# Designing a nanobody against nucleoside 2-deoxyribosyltransferase

The target is nucleoside 2-deoxyribosyltransferase: MRIYLCGPINGCTDEECKDWRLHIKQQMGADLCIDPMRRDYRGREDQCVEEIVELDKIDVLQSTLVLVNYDRPSVGTSMEVLFAWMHHKPIVVVCKPGTVISPWLRYHSNYIVNSFEDAIAIIGVYARGEV

The starting nanobody, numbered sequentially along its chain: EVQLVESGGGLVQAGGSLRLFCAASGFTFAPDIFAWLRQAPGKRREWVAMIEIDGSTNYADSVKDRFTISRDNAKNTVSLQMNSLKPEDTAIYFCAAFRFDRYLRNTVKVHWGQGTQVTVSS

Predicted starting complex, target first:
């Protein structure tokens, strides 16, 4: 099992983009995670457009499941979700209670939960039961 | 209000048995899935077993043939029979109940218990 850690990066603080990824790696095992933040392009995105997109697509393709932090809408996150869905990757979305989820995101998601703790639980069930 | 309360944890010698119980209250309908997870100090959270509303079960490889999950849909209870316990089974065991939202496609609500300690001594 290899989990791609999908979520906003551009314009984010370390707390917004690194802390949840570190938490998931600690809880699930860093060896089971594909973390795109291992390549931190913040501040130089305009010079690295092709590299960012191509390497992130490779990471998604190498994953067996995509975990999405949808704390706030992001163009890049939404595009990665669609890309993952088209390549038949299971998708678990985490959002705060009361977050409005567009029909597009809901359609392209397998599970929507309100916390990372809940996401860890559903990932275990999904990986075992193929449900 | 939904609540899950675990019981049956304790201290046991290696090779012994324990049975964990989880009582779920506040559900209008039986949960779609019950699961047991465990976490040892300084270790990853690990799922252990799950049981669907139709009685279908699945187990982590590390506990297959030693642990048995069962549920009572009328009482909204789930139990975990743990046999041939090993020191590596020492952890806090958490009950979880999964409920798919009836209106919001793919939305899952997860309810957690507070956990019960299981300690297996050599």
């Amino acid at each position: 099992m290899r989990i791609y850690l999908c979520g906003p990066i551009n314009g984010c603080t370390d707390e917004e983009c690194k802390d949840w990824r570190l938490h998931i790696k600690q809880q699930m095992g860093a060896d089971l995670c594909i973390d795109p933040m291992r390549r931190d392009y913040r501040g130089r995105e305009d010079q690295c457009v092709e590299e960012i997109v191509e390497l992130d697509k490779i990471d998604v393709l190498q994953s067996t499941l995509v975990l999405v932090n949808y704390d706030r809408p992001s163009v890049g996150t939404s595009m990665e979700v669609l890309f993952a869905w088209m390549h038949h990757k299971p998708i678990v979305v985490v959002c705060k209670p009361g977050t409005v989820i567009s029909p597009w995101l809901r359609y392209h998601s397998n599970y929507i939960v309100n916390s990372f703790e809940d996401a860890i639980a559903i990932i275990g069930v999904y990986a075992r039961g193929e449900v | 209000e939904v609540q899950l309360v675990e019981s049956g944890g304790g201290l046991v010698q290696a090779g012994g048995s324990l049975r964990l119980f989880c009582a779920a209250s506040g559900f209008t309908f039986a949960p779609d899935i019950f699961a047991w997870l465990r976490q040892a100090p300084g270790k990853r959270r690990e799922w252990v077993a799950m049981i669907e509303i139709d009685g279908s079960t699945n187990y982590a490889d590390s506990v297959k043939d030693r642990f048995t999950i069962s549920r009572d849909n009328a009482k909204n209870t789930v139990s975990l029979q743990m046999n041939s316990l090993k020191p590596e089974d020492t952890a806090i065991y958490f009950c979880a109940a999964f409920r798919f939202d009836r209106y919001l496609r793919n939305t899952v609500k997860v309810h957690w218990g507070q956990g019960t300690q299981v300690t297996v001594s050599s």

All structures and binding effects here come from computation rather than measurement.

1. What does Phe100Trp + Asn106Tyr do in the nanobody's CDR3 loop? The candidate ranks far lower than the starting design, which remains the parent, the best design so far. In the parent, Phe100 rests against target Tyr111, while Asn106 hydrogen-bonds to the backbone of target Arg106, Ser109 and Ile112. The candidate has no reliable binding pose. Larger rings may crowd this surface, but either mutation could be responsible.

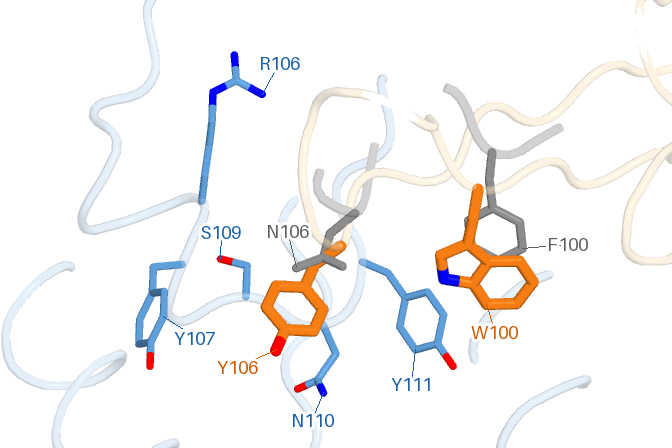
Asn106Tyr and Phe100Trp near target Arg106, Asn110 and Tyr111, with old side chains gray, new ones orange and target residues blue. Here and below, any dashes link polar atoms that lie close in one sampled model; the description keeps to bonds found in a majority of the models.

2. How does Glu52Lys + Leu104Ile fare? It ranks about level with the parent and is not kept. Position 52, in CDR2, makes no lasting target contact with either charge. In CDR3, isoleucine lies against target Arg106 as leucine did, so the similar hydrophobic side chain seems to do the same job.

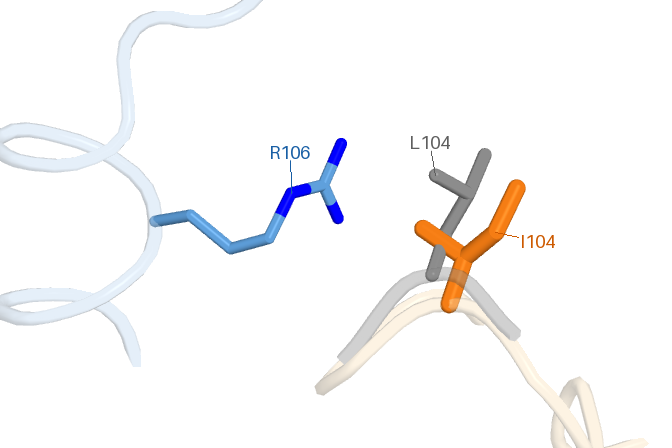
Leu104Ile beside target Arg106.

3. What if the same positions receive Glu52Tyr + Leu104Asp? This candidate is far inferior by the score and cannot be placed on the target with confidence. Glu52 had no steady contact to lose, whereas Leu104 touched target Arg106. Aspartate might seem a natural partner for arginine, but that contact may depend on nonpolar surface instead. The new tyrosine could also contribute.

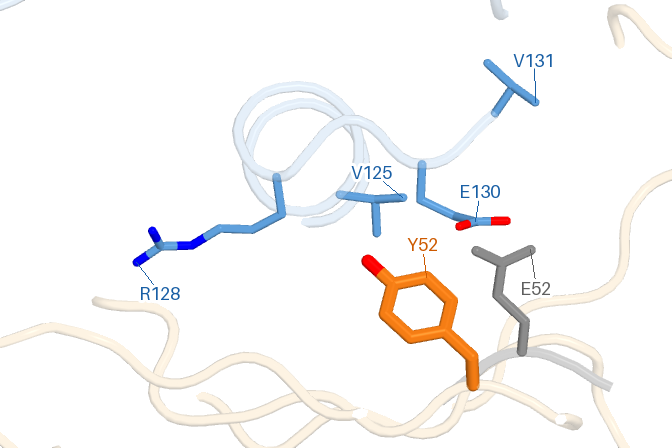
Glu52Tyr with target Val125, Arg128, Glu130 and Val131.

4. Where does Glu52Lys + Asn106Gly rank? It ranks higher and becomes the parent. Lys52 now forms a salt bridge with target Glu130. Gly106 gives up asparagine's hydrogen bonds to target Arg106 and Ser109 but keeps the backbone bond to Ile112, and the nanobody's Arg105 gains a hydrogen bond to the backbone of target Tyr107. Glycine may let the loop settle more comfortably. Lys52 brought no gain in candidate 2, so the benefit could come from glycine or from the combination.

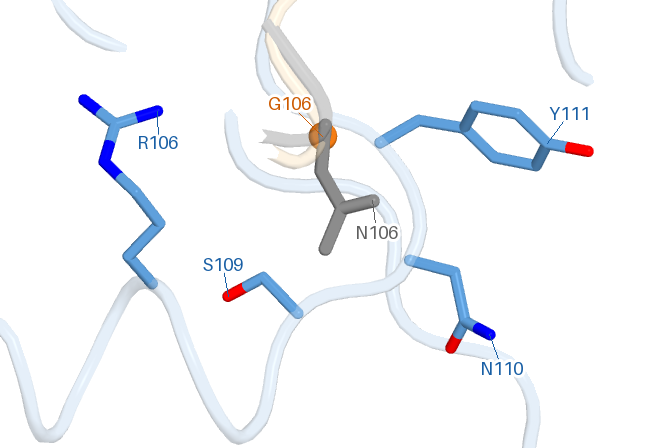
Asn106Gly with target Arg106, Ser109, Asn110 and Tyr111.

5. What comes of Ile53Leu + Tyr103Thr, in CDR2 and CDR3? The ranking is essentially unchanged, and the parent stays. Neither position touches the target consistently, before or after, which probably explains why even the loss of an aromatic ring matters little.

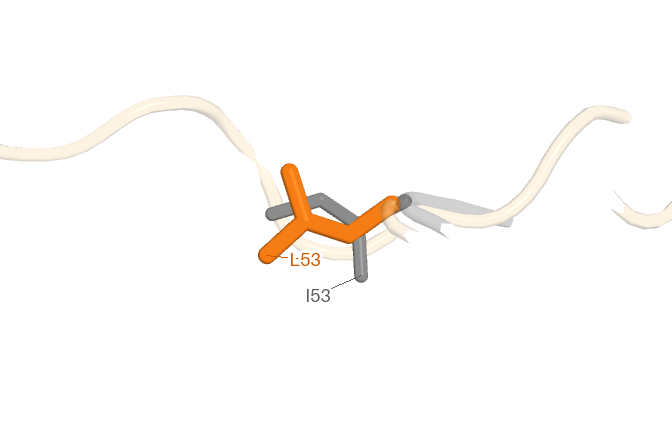
Ile53Leu, with no target residue close enough to draw.

6. How does CDR3 respond to Gly106Ala + Val110Ala? The candidate ranks much lower. Ala106 keeps the backbone bond to target Ile112 and now packs against that residue, while Ala110 still touches target Asp118, as valine did. Elsewhere, the nanobody's Asn58 loses contact with target Arg128. These modest differences do not readily explain so large a drop. An added methyl might strain the loop at 106, or alanine might fill the space at 110 less well.

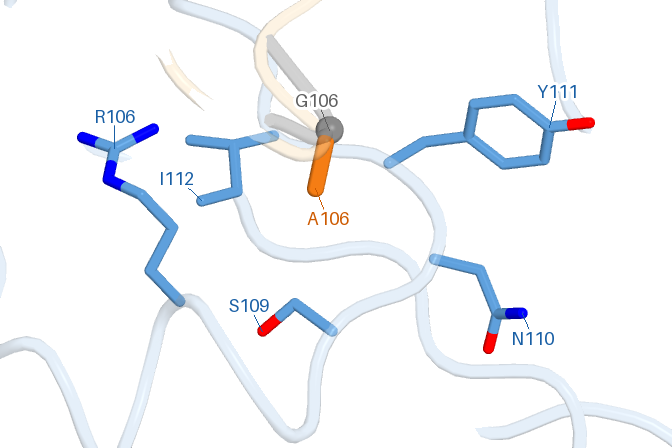
Gly106Ala among target Arg106, Asn110, Tyr111 and Ile112.

7. What happens with Arg105Asp + Thr107Leu, also in CDR3? By the score it is far inferior, and no dependable pose emerges. The parent's Arg105 lies against target Arg106 and Tyr107 and hydrogen-bonds with both, while Thr107 hydrogen-bonds to target Arg106. Aspartate is much shorter than arginine and leucine lacks threonine's hydroxyl, so either could disrupt this network.

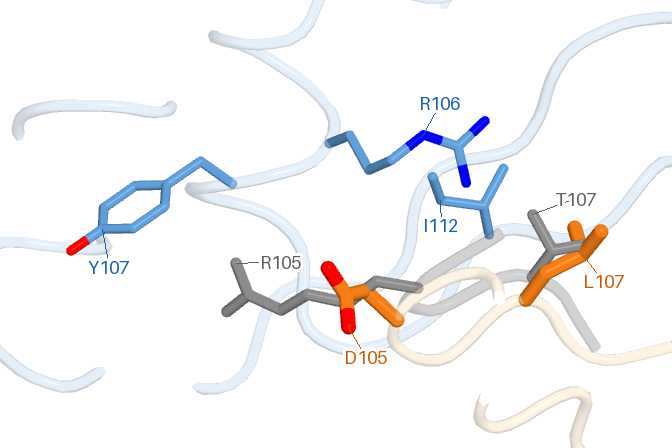
Arg105Asp and Thr107Leu near target Arg106, Tyr107 and Ile112.

8. How does Phe98Tyr + Phe100Ile compare with the parent? It ranks lower. Phe98, in CDR3, covered target Ala121, Ile122 and Val125, but tyrosine retains only Ile122. Ile100 still meets target Tyr111. The pose shifts: the nanobody's framework Arg44 picks up target His23, while its Arg45 loses a salt bridge to target Glu117. A hydroxyl plausibly suits the hydrophobic helix face poorly, although the effect of Ile100 cannot be separated out.

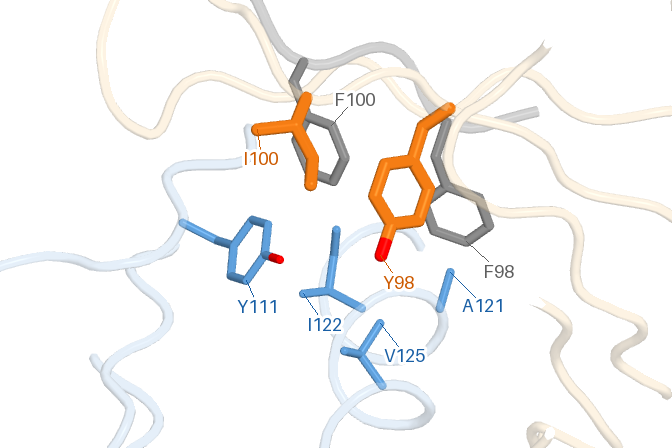
Phe98Tyr and Phe100Ile with target Tyr111, Ala121, Ile122 and Val125.

9. What is the effect of Phe100Ile + Arg105Gln? The candidate is inferior by the score. This time Ile100 has no stable contact with target Tyr111. Gln105 keeps its backbone hydrogen bond to target Arg106 but loses arginine's packing and the bond to target Tyr107, and neighboring Leu104 also comes away from the target. Both candidates carrying Ile100 rank lower, which suggests, without proving, that phenylalanine's flat ring fits better here.

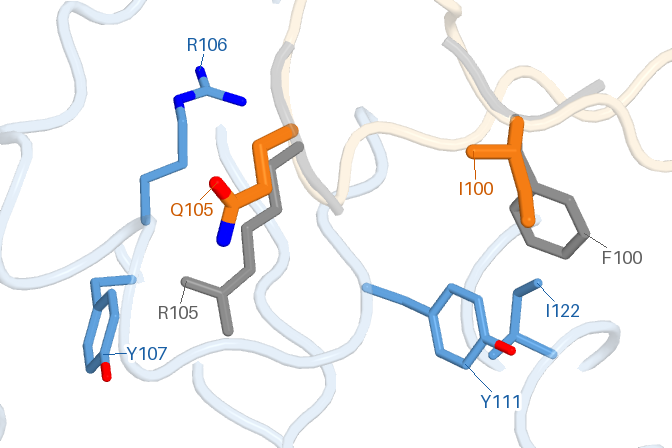
Arg105Gln and Phe100Ile with target Arg106, Tyr107, Tyr111 and Ile122.

10. Where does Leu104Phe + Val110Thr land? It ranks far lower, with no trustworthy placement on the target. Leu104 lay against target Arg106, and Val110 against target Asp118. Phenylalanine may be too bulky for the first site. Threonine has nearly valine's shape, but its hydroxyl could be costly to bury unless it finds a well-aligned partner.

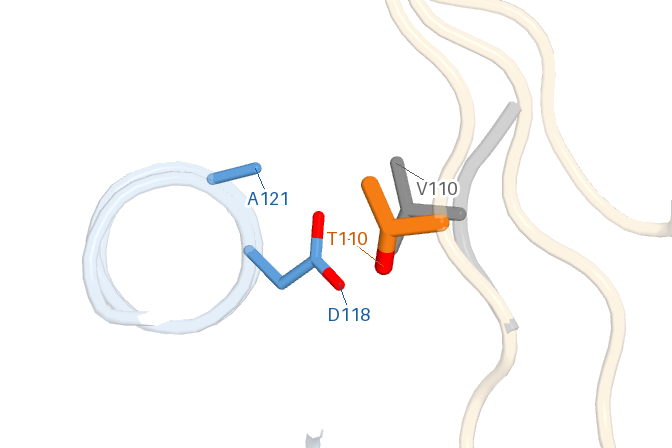
Val110Thr beside target Asp118 and Ala121.

11. What about Ile33Tyr + Val110His, in CDR1 and CDR3? The result is greatly inferior by the score. In the parent, Ile33 touches target Val125 and Val110 touches target Asp118; the candidate's pose is too uncertain to assign contacts. Both mutations replace a compact aliphatic group with a larger, more polar ring, for which there may be little room along the target helix.

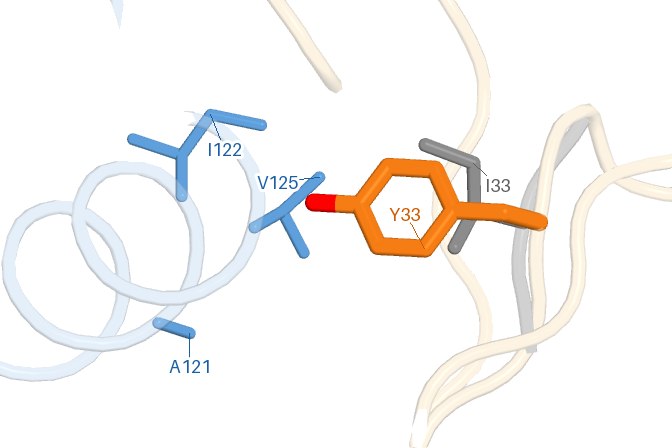
Ile33Tyr laid onto the parent's pose, near target Ala121, Ile122 and Val125.

12. How does Met50Trp + Val108Trp perform? It ranks far lower and yields no convincing pose. In this parent, Met50 of CDR2 contacts target Glu130. Val108 of CDR3 sits against target Tyr111 and pairs its backbone with that of target Ile112. Such pairing requires the chains to lie close together, so a tryptophan might prise them apart, though crowding at position 50 is also possible.

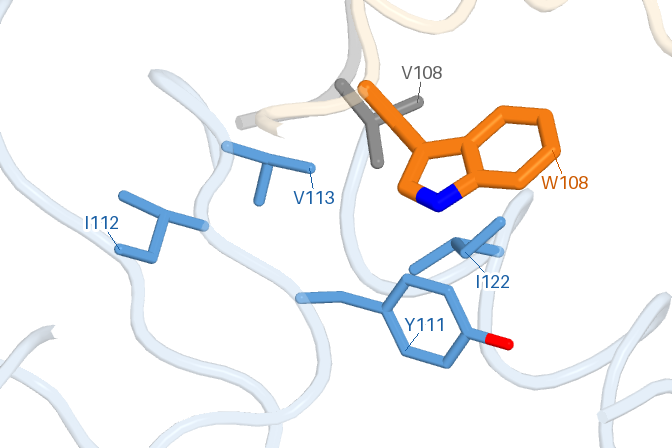
Val108Trp laid onto the parent's pose, near target Tyr111, Ile112, Val113 and Ile122.

13. What follows from Lys52Glu + Thr107Leu? The candidate ranks much lower. Restoring glutamate removes the salt bridge to target Glu130 and leaves position 52 without a regular partner. Leu107 trades the hydrogen bond to target Arg106 for packing against target Ile112, and the nanobody's Asn58 and Lys109 also lose contacts. The new hydrophobic contact apparently cannot make up for these losses, but each mutation's share is unknown.

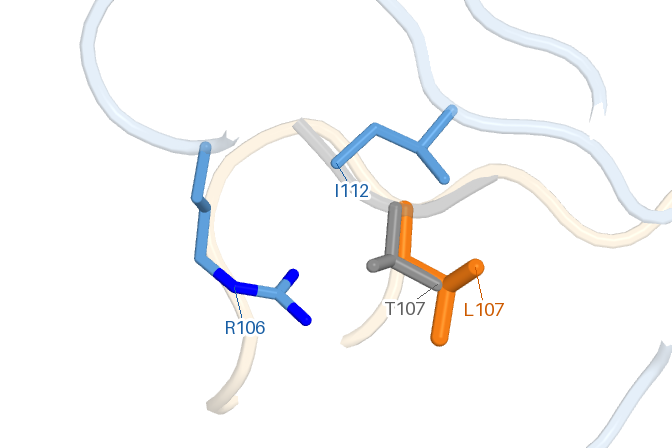
Thr107Leu with target Arg106 and Ile112.

14. What does Arg99Val + Lys109Ser do in CDR3? It is superior by the score and becomes the parent. Position 99 has no persistent target contact in either form, and serine gives up Lys109's hydrogen bond to target Asn114. However, the nanobody's Phe100 now reaches target Ile122 and Val131. The gain may therefore be indirect, with the replacement of long, charged side chains letting the loop present that ring more fully. Neither mutation can be credited alone.

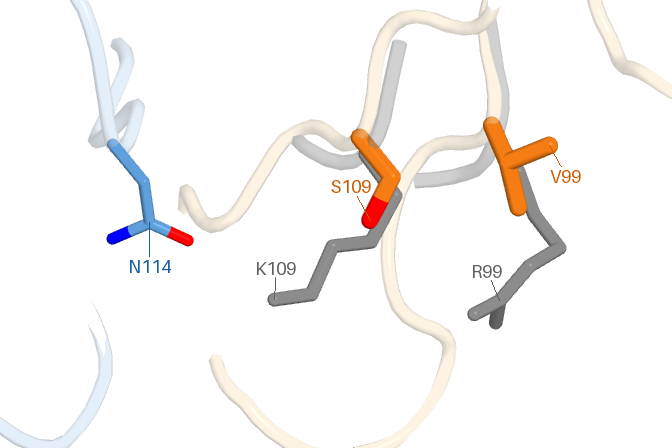
Lys109Ser and Arg99Val with target Asn114.

15. How does CDR2 take Met50Tyr + Lys52Arg? The candidate ranks lower than the new parent, where Met50 touches target Val125 and Arg128 and Lys52 hydrogen-bonds to the backbone of target Glu130. Tyr50 keeps Val125 but exchanges Arg128 for Glu130, while Arg52 preserves the hydrogen bond and adds packing. Meanwhile, the nanobody's Trp47 loses target Val125 and its Phe100 loses target Ile122. Extra bulk near Glu130 may come at the expense of hydrophobic contact along the helix.

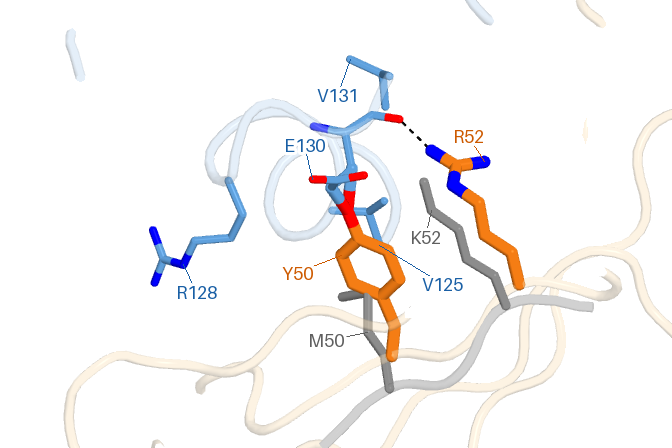
Met50Tyr and Lys52Arg with target Val125, Arg128, Glu130 and Val131.

16. What results from Phe98Ile + Gly106Leu? It is far inferior by the score, and its position on the target is unresolved. Phe98 spanned target Ala121, Ile122 and Val125, which the smaller isoleucine may fail to cover. Gly106 bonded to the backbone of target Ile112, in a stretch of loop that may not accommodate leucine.

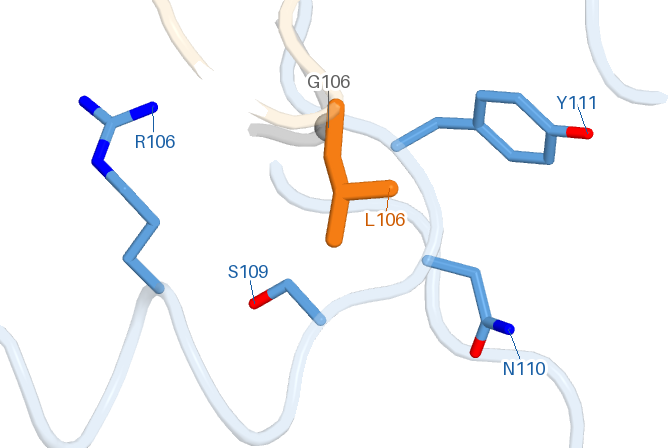
Gly106Leu with target Arg106, Ser109, Asn110 and Tyr111.

The best design overall is candidate 14, which carries Glu52Lys + Arg99Val + Asn106Gly + Lys109Ser. It ranks far higher than the starting nanobody, and its interface is predicted with moderate confidence.

Its sequence is: EVQLVESGGGLVQAGGSLRLFCAASGFTFAPDIFAWLRQAPGKRREWVAMIKIDGSTNYADSVKDRFTISRDNAKNTVSLQMNSLKPEDTAIYFCAAFVFDRYLRGTVSVHWGQGTQVTVSS

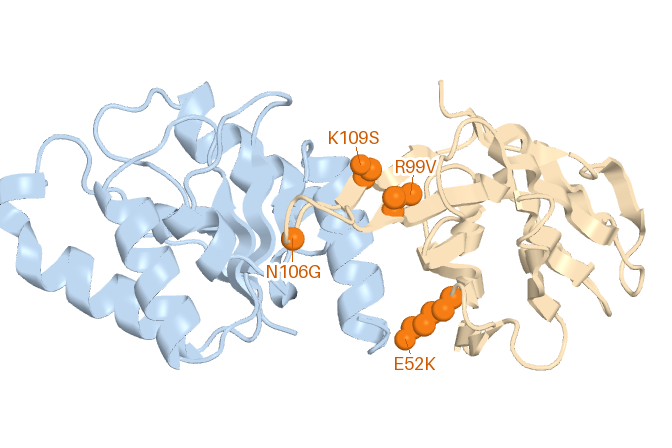
The whole final complex, with the target pale blue, the nanobody pale orange and side chains that differ from the start as orange spheres.

The predictions favor a binder that covers the target's helix from Ala121 to Val125 with largely nonpolar side chains: phenylalanine at 98 and 100, supported by Trp47 and Met50. They also favor CDR3 backbone pairing with target Ile112, through glycine at 106 and a compact valine at 108. Around target Arg106, the preferred set is an aliphatic residue at 104, a long arginine at 105 and a hydrogen-bonding threonine at 107. Val110 and Trp112 of the binder cover target Asp118 and Glu117, respectively. Its positively charged Arg45 and Lys52 meet target Glu117 and Glu130, and smaller, uncharged residues are favored as a pair at 99 and 109.

Because the mutations came in pairs, the warnings are inferences. The predictions disfavor bulky residues at binder positions 33, 50, 106 and 108, aspartate at 104 or 105, leucine at 107, and the tested replacements for Phe98, Phe100 and Val110. Above all, they favor preserving close backbone pairing and hydrophobic fit over adding size or an apparently complementary charge near target Arg106.